# Shaping a minibinder for a DUF4325 protein

The target is a DUF4325 domain-containing protein from Pseudomonadota, with this sequence: MNSQQPKDKQLSVADDFSPFPAGRFHDDGEFNGTRFREDFLVPALQALEPAGHLIVTFEGVAGLGSSFLDEAFGGLVRVDGYSKERLDECLEISAGADHELDDFVELALRYIQRAAEG

The starting binder is a helical miniprotein of 73 residues: QRRLYRRQKRRIAKYVQELYERIAKRGKVPRSELDRKRKEFEKVLDSDDDDEPQVSKLARAAQEIIALYRAQQ

Modelled complex:
Amino acid sequence: MNSQQPKDKQLSVADDFSPFPAGRFHDDGEFNGTRFREDFLVPALQALEPAGHLIVTFEGVAGLGSSFLDEAFGGLVRVDGYSKERLDECLEISAGADHELDDFVELALRYIQRAAEG
Amino acid sequence: QRRLYRRQKRRIAKYVQELYERIAKRGKVPRSELDRKRKEFEKVLDSDDDDEPQVSKLARAAQEIIALYRAQQ
Repeated sequence: MNSQQPKDKQLSVADDFSPFPAGRFHDDGEFNGTRFREDFLVPALQALEPAGHLIVTFEGVAGLGSSFLDEAFGGLVRVDGYSKERLDECLEISAGADHELDDFVELALRYIQRAAEG
Repeated sequence: QRRLYRRQKRRIAKYVQELYERIAKRGKVPRSELDRKRKEFEKVLDSDDDDEPQVSKLARAAQEIIALYRAQQ
């Protein structure tokens, strides 16, 4: 199927979840990394069409903690069994126009890599 | 990593200031409650720590303020 828009899914941390995500587990607050992974990331990945991509944007988020990112994204590998290769094919993480968030995109990708290593 | 966390603290503080101004302008939240939550946030912000636990604590304090915004009638 050429030239038609793919069935990519968009997920906005700021708009769909919280502009202030924080913490790893449910006891760390309502907008924690486990909740984001279980209630938003995994369902969106599971609903992808073949060759579809999930685009997760950090645009609009005020700040992102390392525990949040590790649990949300590293947890995809550790808990939900995604391979790094599969995530490279179907998951894109973006800062949008907010280049101050580029470091957090890199950190999220780093946590996926570390989880894949072992 | 301290540079990263210091930048995060600044971003959260700027966002909270804008949110406070928006809530106050709408006038639907008791000013005393808004100011109390803002003071609690500023107390957390005054820490000299630039690490992940401090950023998380600050984000949770910010969540209390945005909850006031979402609870407006």

The site on the target is made largely of loops. Pro19, Phe20 and Phe31 offer hydrophobic surface, while the stretch from Gly60 to Gly65 offers backbone groups for hydrogen bonds. Asp98, Glu100 and Asp103 form an acidic patch beside Leu101 and Phe104. The binder meets this site with its first and third helices.

All structures and effects on binding described here are computed, and none has been tested by experiment. Each design is made from, and compared with, the best one so far, called the template.

1. What happens when the binder's Leu4 and Gln63 both change to Met? The design underperforms the template in silico and is set aside. Leu4, in helix 1, rests against target Phe104, while Gln63, in helix 3, touches target Phe31 and hydrogen-bonds to the backbone of Phe20. Methionine lacks the amide for that bond, but the new binding mode is uncertain, and either mutation could be responsible.

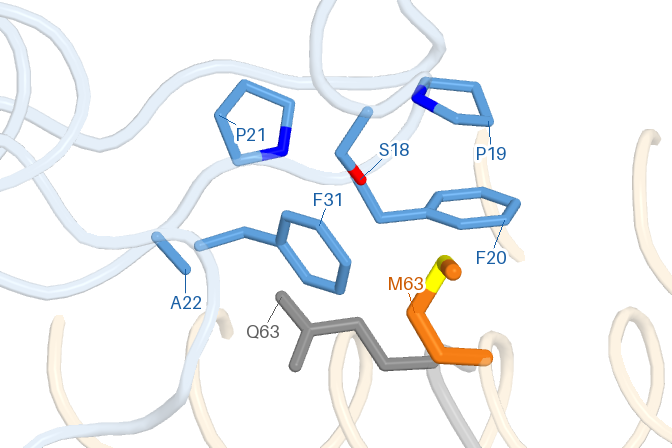
Binder Gln63 to Met is shown near Phe20 and Phe31, with the old side chain gray, the new one orange and target residues blue. These views use one predicted model apiece and draw its polar contacts as dashes; the text goes by what most predictions agree on, which may be fewer bonds.

2. How does the binder respond to Arg11 to Tyr, in helix 1? It underperforms by a wide margin in silico, so arginine stays. Arg11 forms salt bridges with target Asp98 and Glu100, hydrogen-bonds to the backbone of target Val61 and Ala62, and lies against Ala62 and Leu101. The mutant cannot be placed reliably, plausibly because a neutral ring cannot reproduce this charged network.

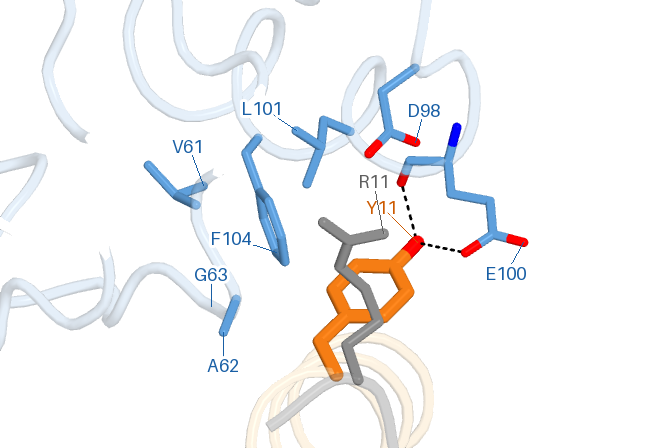
Binder Arg11 to Tyr is shown with target Val61, Ala62, Asp98 and Glu100.

3. And what about Arg11 to Met? This also falls far below the template in silico and is dropped. Methionine is long and flexible like arginine, but has neither its charge nor its hydrogen-bond donors. No dependable complex emerges, which suggests that reach alone is insufficient beside the target's acidic patch.

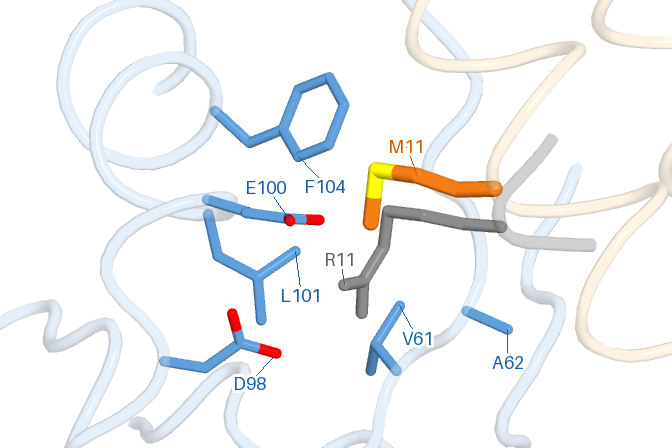
Binder Arg11 to Met appears among target Ala62, Asp98, Glu100 and Leu101.

4. What comes of Ser56 to Trp with Arg70 to Met, both in the binder's third helix? In silico, the pair underperforms and is not kept. Ser56 only grazes target Ala22 and Gly23, as Arg70 does target Phe17, Pro19 and Phe31. Tryptophan may be too bulky beside the loop, though the model is too uncertain to show this or to separate the mutations.

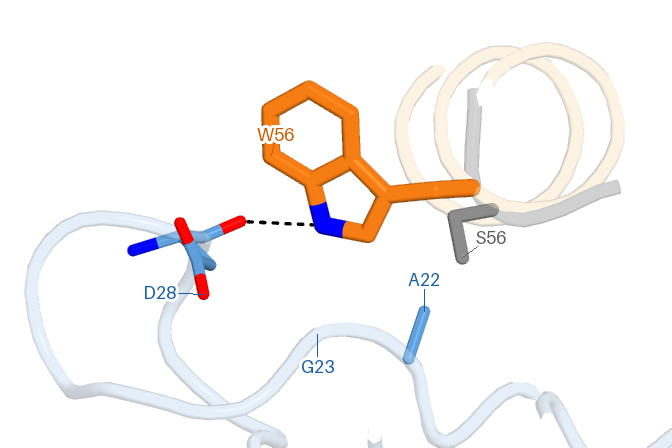
Binder Ser56 to Trp is drawn beside target Ala22, Gly23 and Asp28.

5. How does a binder with Ile12 to Leu and Arg60 to Met fare? It underperforms in silico, leaving the template unchanged. Ile12, in helix 1, sits against target Phe20 and Ala62, whereas Arg60, in helix 3, hardly reaches target Asp28. Leucine's different branching might spoil the fit, but there is no trustworthy arrangement to inspect, and Met60 may contribute.

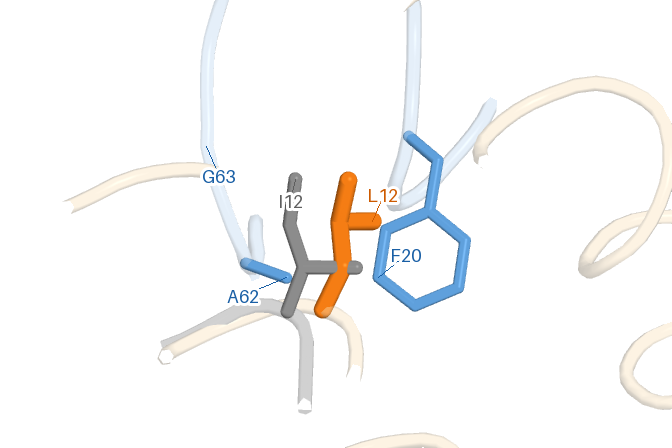
Binder Ile12 to Leu is shown with target Phe20, Ala62 and Gly63.

6. What if the binder's own Ala62, in helix 3, changes to Leu? The result underperforms in silico, and alanine is retained. Both side chains touch target Phe20, and binder Leu58 now joins them. However, binder Tyr15 loses that ring, Gln63 loses its bond to the Phe20 backbone, and Glu52 leaves target Gly65. The extra bulk seems to disturb other contacts.

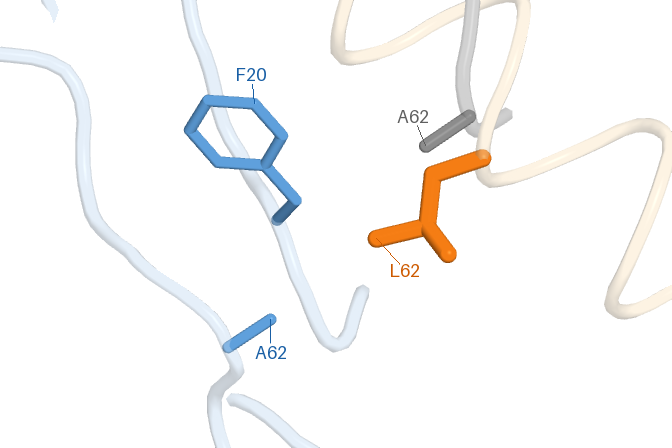
Binder Ala62 to Leu appears with the target's Phe20 and Ala62.

7. Where do Glu52 to Asp and Ala62 to Asn, both in helix 3, take the binder? It underperforms heavily in silico, and neither is adopted. Glu52 lies along target Gly65, Ser66 and Ser67, hydrogen-bonding to the side chain and backbone of Ser67. Aspartate may fall short of these partners, and polar asparagine may suit target Phe20 poorly. Without a settled binding mode, both ideas remain guesses.

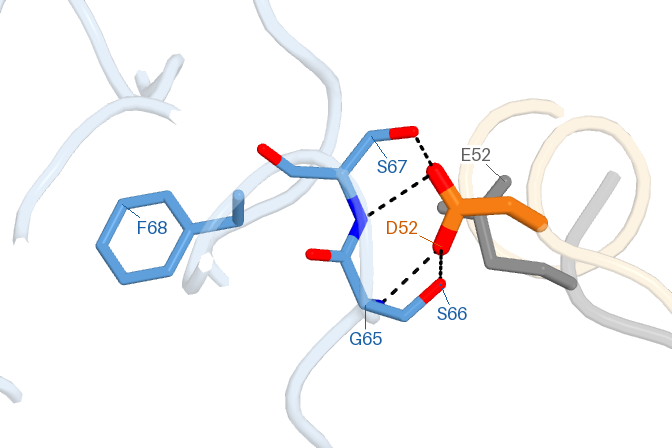
Binder Glu52 to Asp is drawn with target Gly65, Ser66 and Ser67.

8. What is the effect of Ser56 to Gln with Ala59 to Ser, in the same helix? The design far outperforms the template in silico and replaces it. Gln56 rests on target Gly23 and Asp28, where serine scarcely reached the loop, and Ser59 keeps alanine's contact with target Phe20. Binder Gln63 gains a hydrogen bond to target Ser18, while binder Gln8 shifts its backbone bond from target Leu64 to Gly63 and leaves Phe104. Glutamine's reach is a plausible cause, although neither mutation is tested alone.

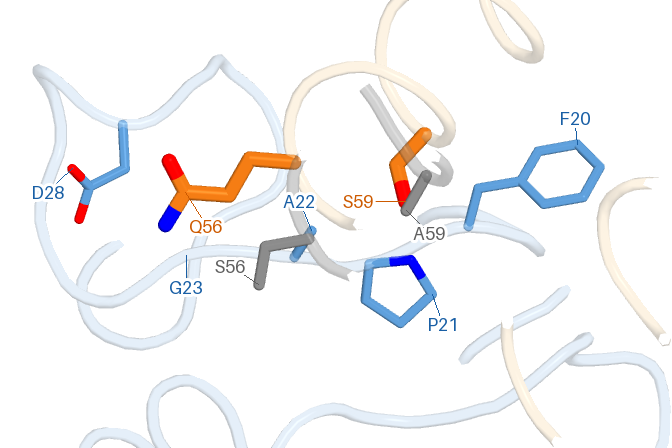
Binder Ser56 to Gln and Ala59 to Ser are shown with target Phe20, Gly23 and Asp28.

9. How does this template take Leu4 to Glu and Ser59 to Ile? In silico the design underperforms badly, so both are discarded. Leu4 touches target Asp103 and Phe104, where glutamate would bring like charges together. Isoleucine could crowd target Phe20, which accommodates alanine or serine here. These are inferences, since the mutant's position on the target is unresolved.

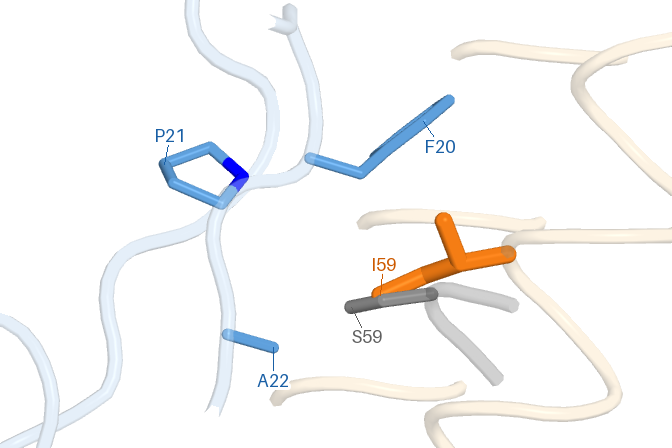
Binder Ser59 to Ile appears beside target Phe20, Pro21 and Ala22.

10. What does Tyr15 to Lys do in the binder's first helix? It roughly matches the template in silico, and tyrosine stays. Lysine lies against target Phe20 as tyrosine does, presumably through the hydrocarbon part of its side chain. An aromatic ring therefore seems optional here.

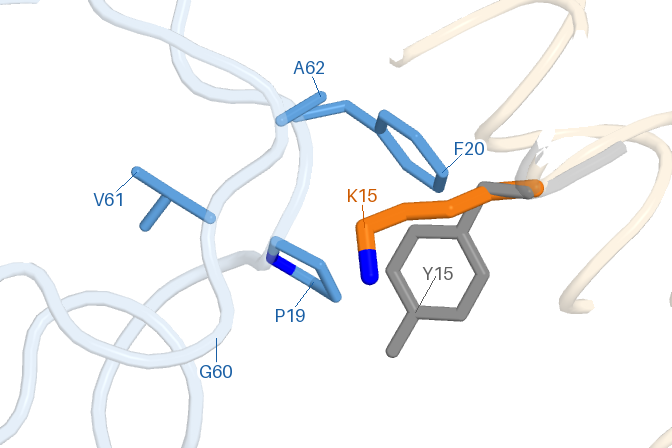
Binder Tyr15 to Lys is drawn with target Pro19, Phe20 and Ala62.

11. What follows from Arg11 to Ile together with Ile66 to Met? The binder underperforms by a large margin in silico, and the template stands. Ile11 still touches target Ala62 but loses arginine's salt bridges and backbone bonds. Met66, in helix 3, keeps target Phe20 and gives up Pro19. Given the earlier single mutations at position 11, losing arginine is probably the main cost.

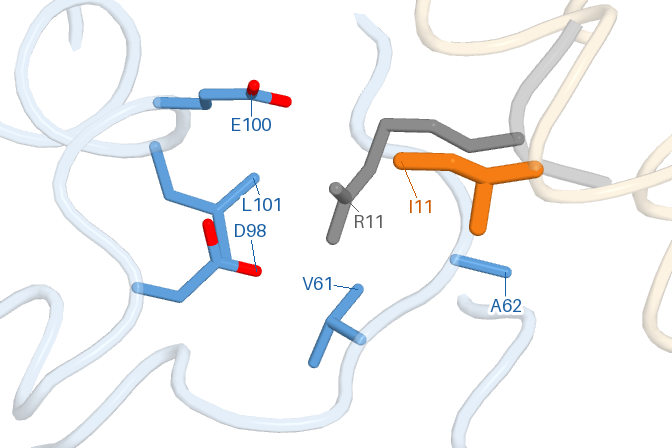
Binder Arg11 to Ile is shown with target Ala62, Asp98 and Glu100.

12. How does the single mutation Ile12 to Val compare? It underperforms in silico and is not carried forward. Valine, one carbon smaller, still meets target Phe20 and Ala62, so its own contacts do not explain the result. Nearby, binder Gln8 changes partners and Arg11 no longer rests on target Ala62, hinting that isoleucine's shape helps to seat helix 1.

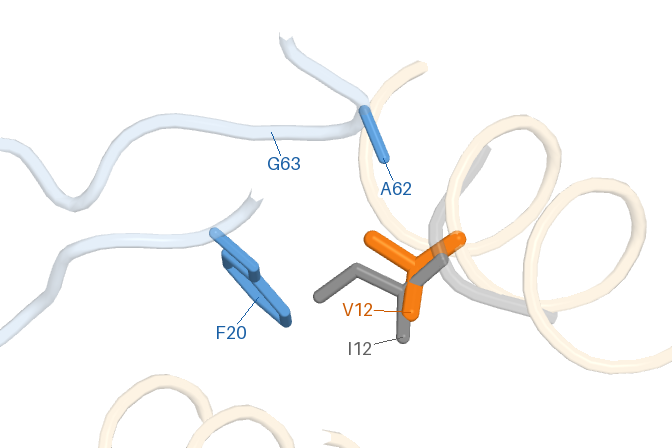
Binder Ile12 to Val appears with target Phe20, Ala62 and Gly63.

13. What if Arg11 to Ile comes with Tyr15 to Arg, one helical turn away? The combination greatly underperforms in silico and is rejected. Arg15 makes a salt bridge to target Asp98 and bonds to the backbone of target Gly60 and Val61, partly echoing Arg11. Ile11 merely touches target Ala62 and Glu100, and Glu100 loses its salt bridges to both binder Arg10 and Arg11. The arginine's exact location apparently matters.

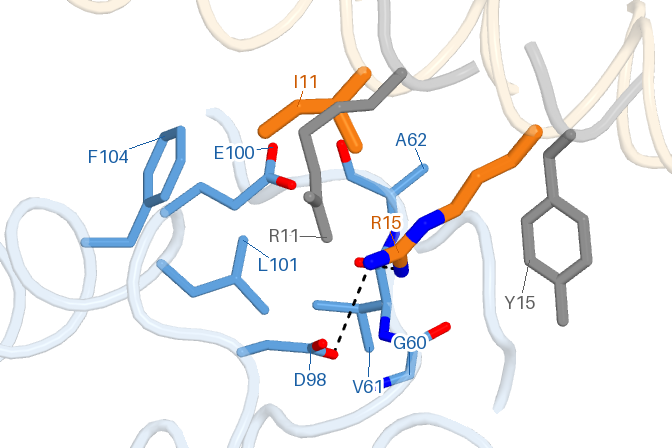
Binder Arg11 to Ile and Tyr15 to Arg are drawn with target Gly60, Val61, Asp98 and Glu100.

14. What results from Ile66 to Tyr in the binder? This design outperforms the template in silico and takes its place. Tyrosine touches the same target residues as isoleucine, Pro19 and Phe20, but aromatic rings often stack well on proline and phenylalanine, which may explain the gain. Binder Leu19 also reaches Phe20 and binder Glu52 gains a hydrogen bond to target Ser67, although binder Gln8 and Gln56 give up contacts.

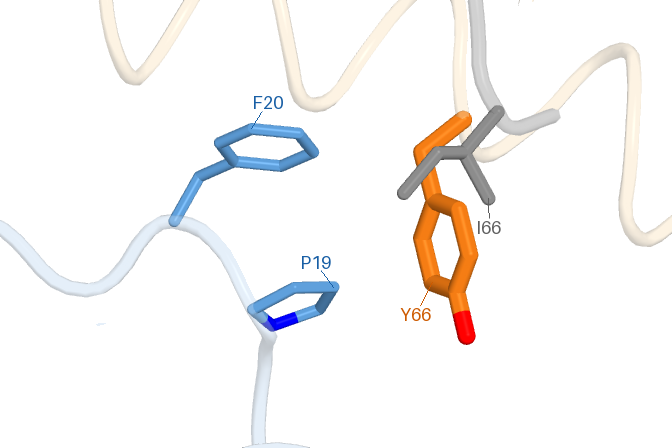
Binder Ile66 to Tyr is shown beside target Pro19 and Phe20.

15. How do Arg60 to Asn and Gln63 to Asn affect the binder? Together they outperform the template in silico, and both are kept. Asn60 preserves the bond that Arg60 makes in this template to the backbone of target Asp28. Asn63 retains target Ser18 and Phe31, and adds both packing and a backbone bond at Phe20. Binder Gln56 also rests on Asp28 again and bonds to its backbone. Shorter side chains may let helix 3 fit the loop more closely, though their shares cannot be separated.

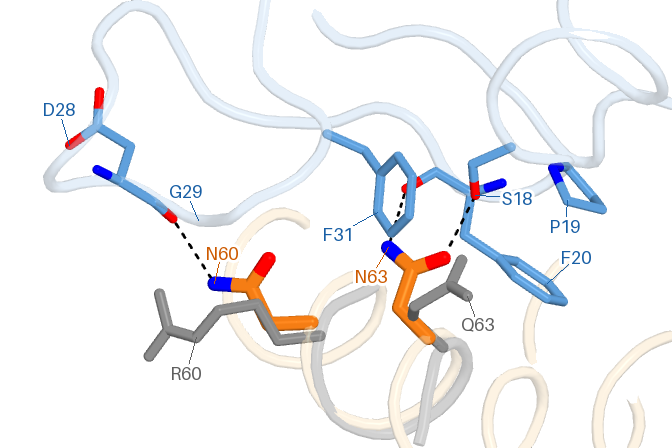
Binder Arg60 to Asn and Gln63 to Asn appear with target Ser18, Phe20, Asp28 and Phe31.

16. What about the binder's Asp46 to Glu with Ala67 to Leu? The design is about level with the template in silico and does not replace it. Position 46, in helix 2, makes no lasting contact either way. Leu67, in helix 3, newly reaches target Phe31, as does binder Tyr66, but binder Leu19 and Gln56 lose packing on target Phe20 and Asp28, respectively. The gains and losses may cancel.

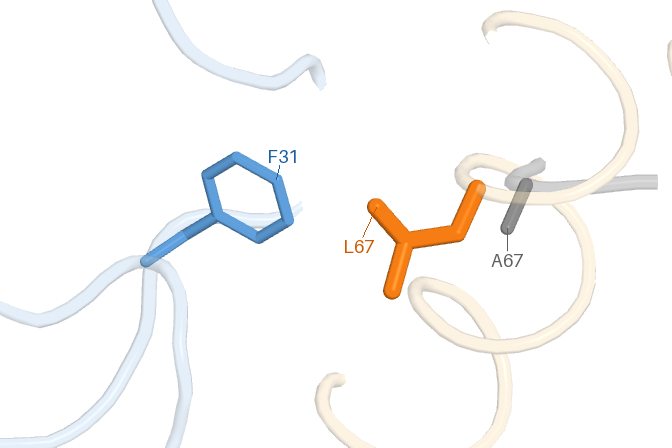
Binder Ala67 to Leu is drawn next to target Phe31.

The best binder is design 15, which carries Ser56 to Gln, Ala59 to Ser, Arg60 to Asn, Gln63 to Asn and Ile66 to Tyr. It far outperforms the starting binder in silico, and its interface is predicted with confidence.

Its sequence is: QRRLYRRQKRRIAKYVQELYERIAKRGKVPRSELDRKRKEFEKVLDSDDDDEPQVQKLSNAANEIYALYRAQQ

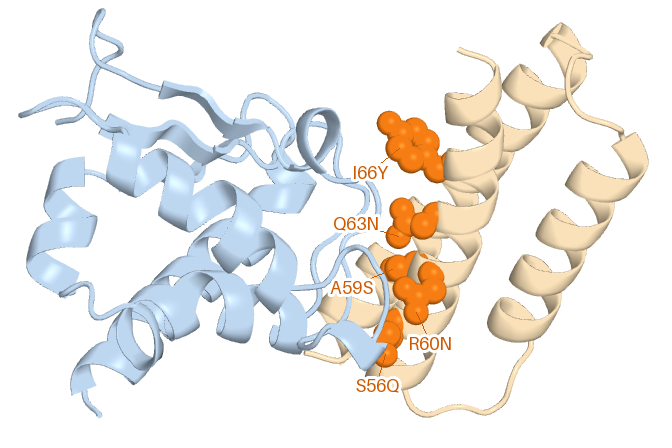
The whole final complex is shown with the target pale blue, the binder pale orange and the side chains that differ from the start as orange spheres.

The predictions favor a binder that engages the target's acidic patch and surrounds its Phe20. On helix 1, the clearest requirement is arginine at position 11, which pairs with target Asp98 and Glu100 while bonding to loop backbone. Binder Arg7 and Arg10 add salt bridges, and Leu4 and Gln8 cover target Phe104. Around Phe20, the preferred binder residues are isoleucine at 12, small side chains at 59 and 62, and tyrosine at 66, while position 15 accepts tyrosine or lysine. Along helix 3, the models favor polar side chains that hydrogen-bond to the target: Glu52 to Ser67, Gln56 and Asn60 to the Asp28 backbone, and Asn63 to Ser18 and the Phe20 backbone.

The same predictions argue against replacing or relocating binder Arg11, trimming Ile12 or enlarging Ala62. With less certainty, because the mutations come in pairs, they also disfavor an acid at 4, a shorter acid at 52, and bulky hydrophobic residues at 56 or 59.